Mutating a minibinder against a Tsi6 domain-containing protein

The target is a Tsi6 domain-containing protein from Gammaproteobacteria.

Target sequence: MNLLNTNIAQAQSLVDALLQENPDFPLWRSIKNQLDFIESDFEVSGSFKKKSDLEMVKRIILGVQSIREVEPGNPELSDLLCEIDYQYKKLYGLVK

Starting binder sequence: MKLKSRVLELFWVALDYHVEEVYPSEGLSEIVEQIKEAIKASETAQEFREKYPELFDELMELL

Here is the predicted structure of the unmutated complex.
């Protein structure tokens, strides 16, 4: 399992716990949906299972949400979300 | 820190592609340019937020 898939699995675990505590909080649901979307691109090995449209990749805002609302109370999740967003966009040539 | 510098790049990408995809209003081009200049003037996302809190808030509302 590559680093991106490992980070996604860790972030999913943390978000699932947050959703259990606060199921109606829209931020956790939004983050969960984005992680599910990103995860759907990849095999367990880390190879692409499918490639998403660039327009959908551009709509991932996990790094923005991390800084806006996640970091103060959830620094581990915040770091994971920033890394996931960056790594995902790098695979699609949108950063660096 | 390194992660925060990568966060500014994520802000830039989100803003740039959001404007391409969602707008059309000419009024947005001025605020977008101000935000882009503020991002370029900052080394970290925290510095951007501290130095330009109103532009940070505008960016968060656009996204």
């Amino acid at each position: 399992m590559n680093l991106l898939n490992t980070n996604i699995a860790q972030a999913q675990s943390l978000v699932d716990a947050l959703l259990q505590e606060n199921p109606d909080f829209p931020l956790w649901r939004s983050i969960k949906n984005q992680l599910d979307f990103i995860e759907s691109d990849f095999e367990v090995s880390g190879s692409f299972k499918k490639k998403s449209d660039l327009e959908m990749v551009k709509r991932i805002i996990l790094g923005v949400q991390s800084i806006r609302e996640v970091e103060p109370g959830n620094p581990e999740l915040s770091d994971l979300l920033c890394e996931i967003d960056y790594q995902y966009k790098k695979l699609y040539g949108l950063v660096k | 820190m390194k992660l925060k510098s990568r966060v500014l790049e994520l802000f830039w990408v989100a803003l740039d592609y959001h404007v391409e995809e969602v707008y059309p209003s000419e009024g947005l081009s001025e605020i977008v340019e101000q935000i882009k200049e503020a991002i370029k003037a900052s080394e970290t996302a925290q510095e951007f937020r501290e130095k330009y809190p109103e532009l940070f808030d505008e960016l968060m509302e656009l996204l």

All structures and binding effects described here are predicted by computation, and none has been measured.

The starting sequence is our first working design, and we begin with R6K. Arg6, in the binder's first helix, rests against target Tyr86. The prediction is that R6K leaves binding essentially unchanged. Lys6 keeps that contact and adds a salt bridge to target Glu83, while binder Met60 loses its contact with target Val64. The gain and loss may cancel, and Arg6 stays.

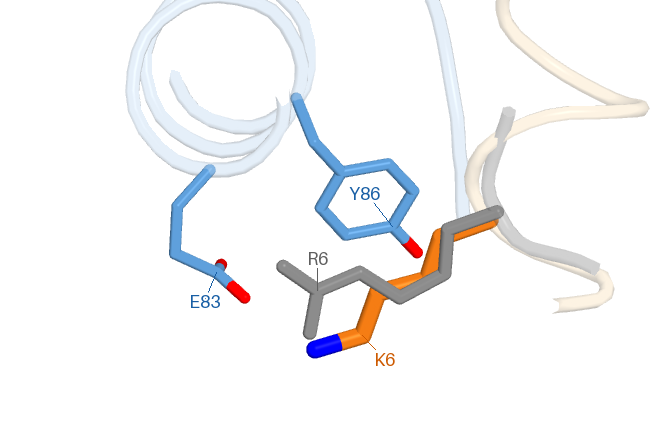
R6K beside target Glu83 and Tyr86, with the old side chain in gray, the new one in orange and target residues in blue. Dashes in these pictures mark polar contacts in a single prediction; only those that persist from model to model count as bonds in the text.

F56P replaces a phenylalanine in the binder's fourth helix that lies against target Ile67. With this mutation, predicted affinity falls sharply, and the variant cannot be placed reliably on the target. Proline both removes a large nonpolar ring and interrupts a helix's backbone hydrogen bonding, so either effect could be responsible.

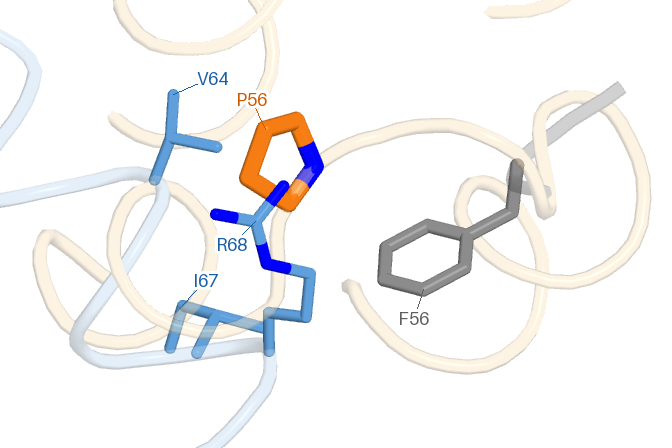
F56P laid onto the earlier design's pose, with target Val64, Ile67 and Arg68.

E9F changes Glu9 of the first helix, which touches target Val95 and hydrogen bonds to the backbone of target Lys96. By the model's reckoning, this variant is a weaker binder than the working design. Its contacts are uncertain, but a phenylalanine side chain cannot supply that hydrogen bond, which may be the cost.

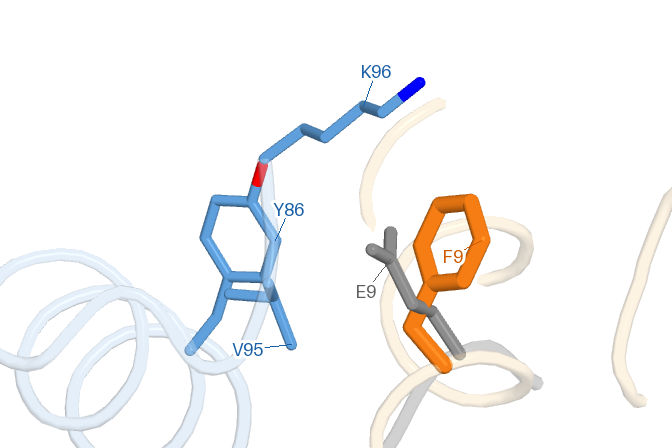
E9F with target Tyr86, Val95 and Lys96.

L10E alters the neighboring Leu10, which nestles against target Asp85 and Tyr86. The computed affinity shows a steep decline from the working design, and no dependable binding arrangement emerges. Glutamate would put a negative charge beside the target's acidic Asp85, probably adding repulsion while giving up nonpolar packing.

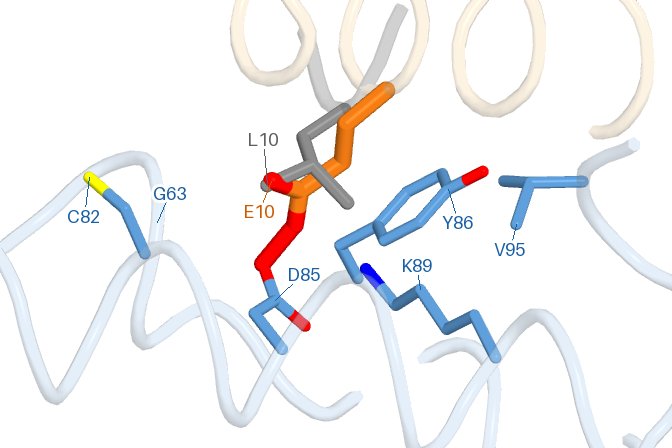
L10E among target residues including Cys82, Asp85, Tyr86 and Lys89.

R49Y takes us to the binder's third helix, where Arg49 hydrogen bonds to the backbone of target Ile67. Introducing tyrosine lowers the predicted affinity and leaves the binder's placement unclear. A rigid ring may be unable to reach the backbone as the long, flexible arginine does.

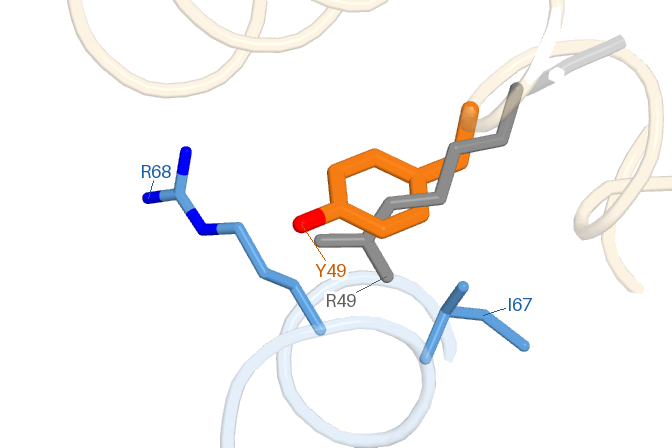
R49Y with target Ile67 and Arg68.

R6H returns to binder Arg6 and its contact with target Tyr86. The expectation is that histidine binds about equally well. His6 still leans on Tyr86 and also hydrogen bonds to it, a reminder that an extra modelled bond need not bring a net gain. The working design keeps arginine.

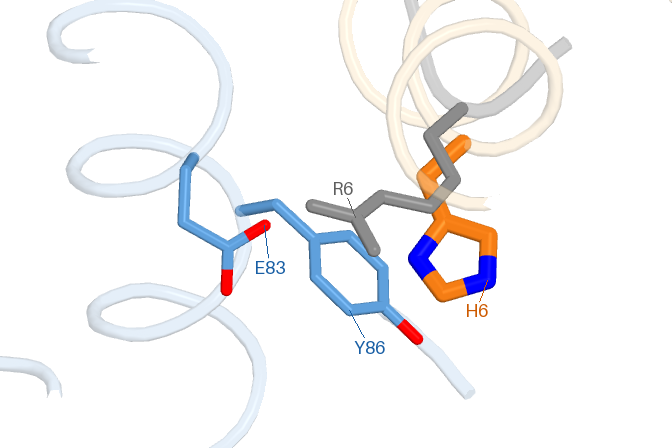
R6H with target Glu83 and Tyr86.

F11V changes Phe11, whose ring extends from the first helix to target Val64 and Ile67. With valine here, the modelled affinity drops, and the new contacts cannot be assigned with confidence. Valine is nonpolar too, but it is probably too short to cover both residues, and its branching near the backbone suits helices less well.

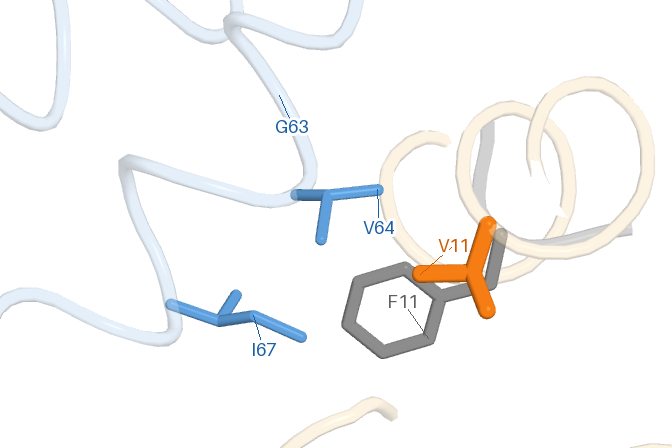
F11V with target Gly63, Val64 and Ile67.

L63G concerns the binder's C-terminal residue, Leu63, which lies outside the helices and meets target Val64. The model rates this variant a far weaker binder than the working design and finds no convincing fit for it. Glycine has no side chain to cover Val64, which suggests that even a terminal residue can supply important packing.

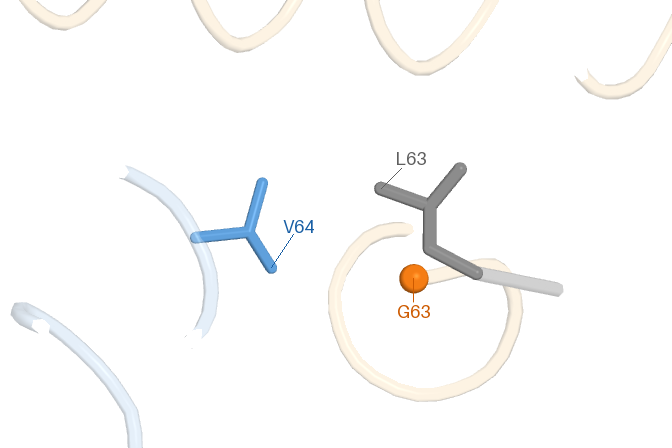
L63G with target Val64.

L10D puts aspartate in place of binder Leu10, next to target Asp85 and Tyr86. Predicted affinity registers a large decline, with no trustworthy structure for the complex. As with glutamate, an acid is likely unwelcome beside Asp85, and aspartate is also a poor helix former.

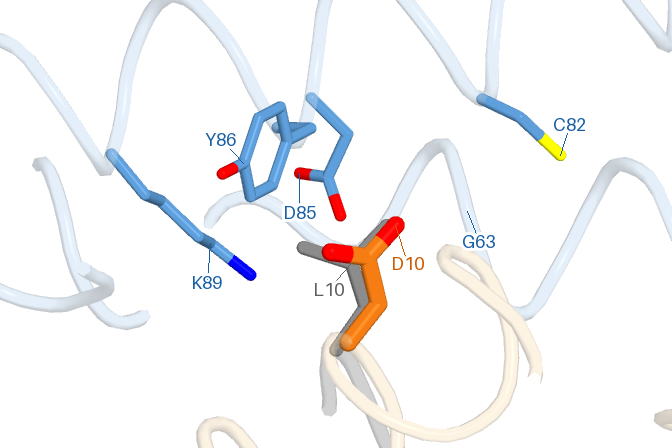
L10D among target residues including Cys82, Asp85, Tyr86 and Lys89.

L63R swaps the binder's terminal leucine, the partner of target Val64, for arginine. Introducing it greatly decreases the computed affinity, and the binding geometry is unresolved. Since both a tiny residue and a long charged one fare badly, this position seems to need nonpolar bulk in particular.

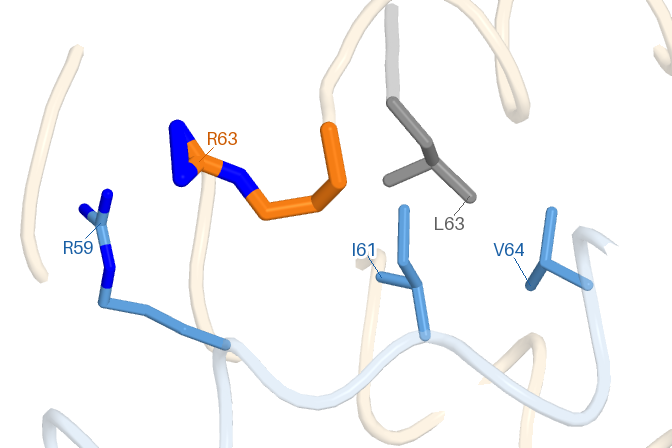
L63R with target Arg59, Ile61 and Val64.

F11T revisits binder Phe11, the ring covering target Val64 and Ile67. The prediction is that threonine weakens binding, again without a reliable picture of the contacts. Threonine resembles valine in shape and shares its outcome, so the likeliest common cause is the loss of the large ring.

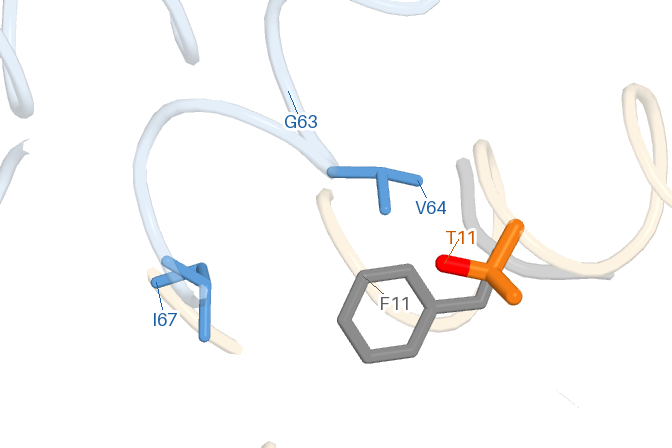
F11T with target Gly63, Val64 and Ile67.

A14P changes Ala14 of the first helix, which only grazes target Ile61 and Val64. With proline, predicted affinity falls, and the model does not settle on a bound position. Alanine has little direct contact to lose, so proline more likely acts by distorting the helix that carries much of the interface.

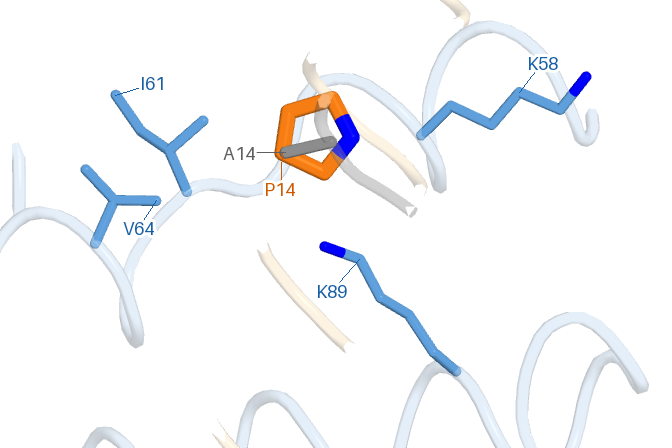
A14P with target Lys58, Ile61, Val64 and Lys89.

L10A substitutes alanine for binder Leu10 at target Asp85 and Tyr86. By the model's estimate, this is a much weaker binder than the working design, and its placement is doubtful. Alanine is uncharged and comfortable in helices, so repulsion cannot explain all the results at this position. Leucine's own packing appears to be essential.

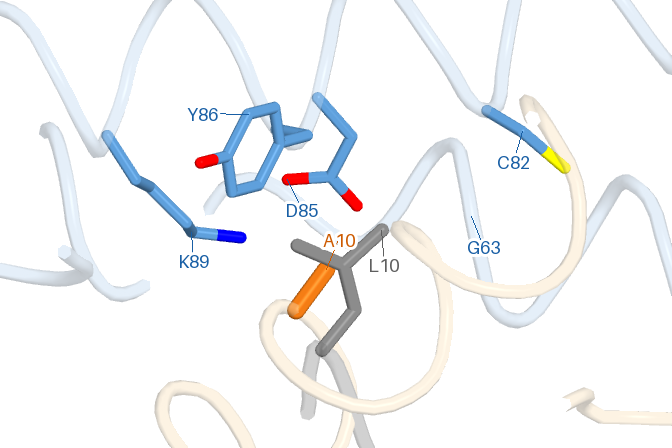
L10A among target residues including Cys82, Asp85, Tyr86 and Lys89.

E9Q turns binder Glu9, which contacts target Val95 and the backbone of Lys96, into its amide counterpart. The computed affinity shows an improvement over the working design. Gln9 makes the same packing contact and hydrogen bond, so the contacts alone do not explain the gain. A neutral amide may cost less to draw out of water while still bonding as phenylalanine cannot. E9Q becomes the working design.

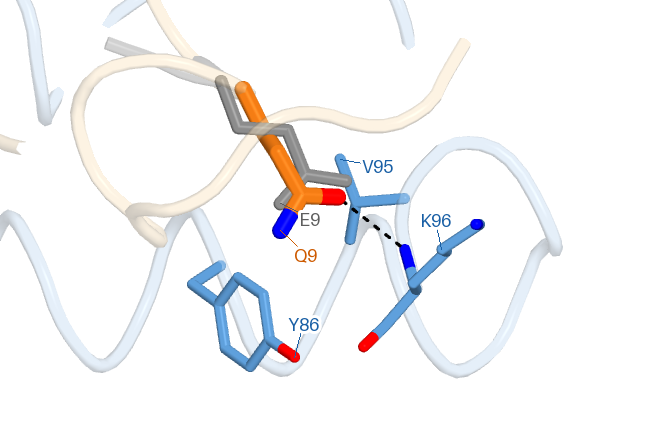
E9Q with target Tyr86, Val95 and Lys96.

E21Q makes the same exchange farther along the first helix. Binder Glu21 lies near the like-charged target Glu55 in the starting complex, though it has no consistent contact in the working design. Introducing glutamine increases the predicted affinity. Gln21 merely brushes Glu55, so relief of repulsion is a more plausible cause than new packing. The working design is now E9Q+E21Q.

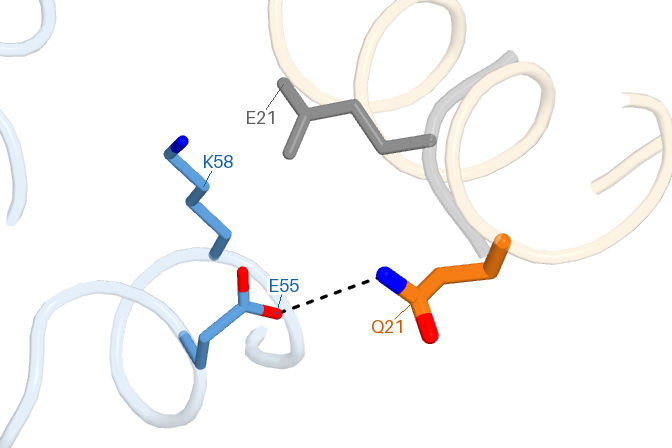
E21Q with target Glu55 and Lys58.

Y17D replaces Tyr17 of the first helix, which lies along target Lys58 and Arg59. The expectation is that this mutation weakens binding. Asp17 still touches both residues, binder Val13 gains a contact with target Lys58, and binder Glu20 is no longer close to target Glu55. Yet no salt bridge appears at Asp17, and its charge apparently cannot make up for the ring's broad surface. Tyr17 stays.

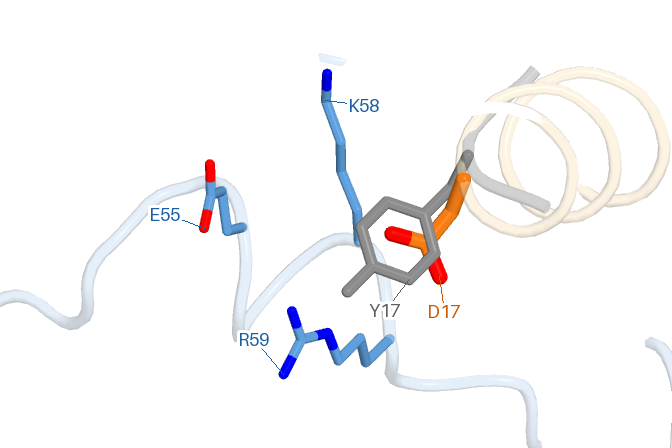
Y17D with target Glu55, Lys58 and Arg59.

M60Q alters Met60 of the fourth helix, which presses against target Val64 and Arg68 and hydrogen bonds to Arg68 through its own backbone. With glutamine, the modelled affinity falls steeply. Gln60 still touches Arg68 but loses Val64 and the hydrogen bond, while binder Tyr17 picks up target Glu55. Although similar in length to methionine, glutamine is probably too polar for this spot, so Met60 remains.

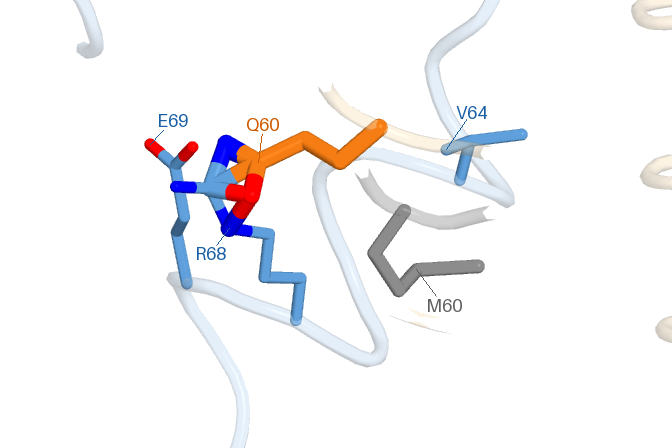
M60Q with target Val64, Arg68 and Glu69.

E20S changes Glu20 of the first helix. It forms a salt bridge with target Lys58 in the starting complex, but in the working design it sits near target Glu55 instead. By the model's reckoning, the variant is a stronger binder than the working design. Ser20 makes no lasting target contact, so the benefit probably comes from removing a repelling charge. We carry forward E9Q+E20S+E21Q.

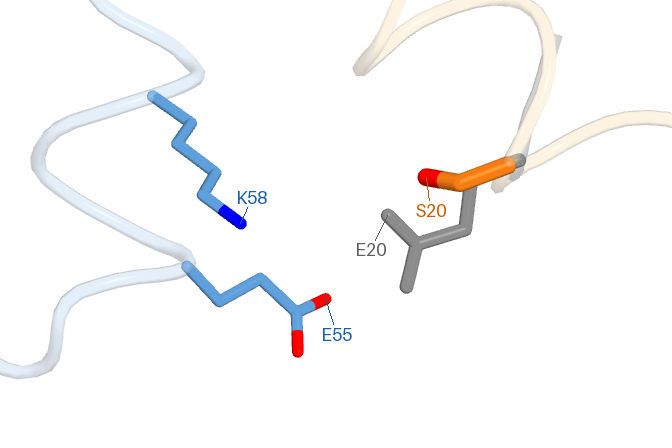
E20S with target Glu55 and Lys58.

Y17L replaces binder Tyr17, which now lies against target Glu55, Lys58 and Arg59 and hydrogen bonds to Arg59. Predicted affinity shows a large decline from the working design. Leu17 keeps Lys58 and Arg59, and binder Val13 gains Lys58, but the Glu55 contact and the hydrogen bond disappear. This charged patch seems to suit a broad ring with a polar tip, which neither leucine nor aspartate offers.

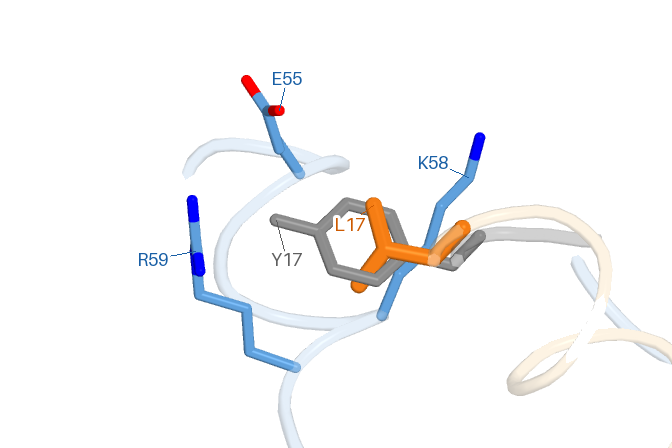
Y17L with target Glu55, Lys58 and Arg59.

The best design overall is E9Q+E20S+E21Q. It is predicted to bind far better than the starting design, and its interface is modelled with confidence.

Final binder sequence: MKLKSRVLQLFWVALDYHVSQVYPSEGLSEIVEQIKEAIKASETAQEFREKYPELFDELMELL

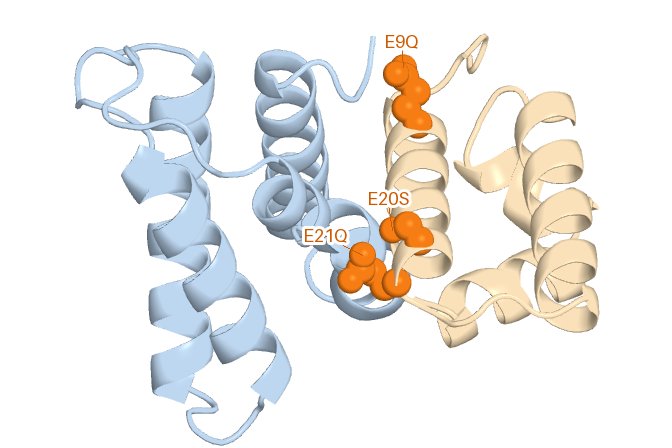
The whole final complex, with the target in pale blue, the binder in pale orange and the side chains changed by E9Q+E20S+E21Q as orange spheres.

For this target, the predictions favor a binder built around large nonpolar side chains. Binder Leu10 fits against target Asp85 and Tyr86, while binder Phe11, Phe56, Met60 and Leu63 cover the patch formed by target Val64 and Ile67. Every smaller, polar or charged replacement tried at these positions lowers predicted affinity. Binder Val7 and Val13 add packing against target Ile67 and Cys82, and against target Lys89, respectively, but no variant tests them.

Around that core, the predictions favor neutral residues that can hydrogen bond: binder Gln9 for the backbone of target Lys96, and binder Tyr17 for target Arg59 and its neighbors. Near target Glu55, they prefer the uncharged Ser20 and Gln21 to glutamates. Binder position 6 accepts arginine, lysine or histidine about equally. Position 49 does better with arginine than tyrosine, although its starting hydrogen bond is absent from the final interface.

The changes to avoid, according to the predictions, are proline within the binder's contacting helices, loss of the aromatic or nonpolar bulk that rests on the target, and acidic side chains facing target Glu55 or Asp85.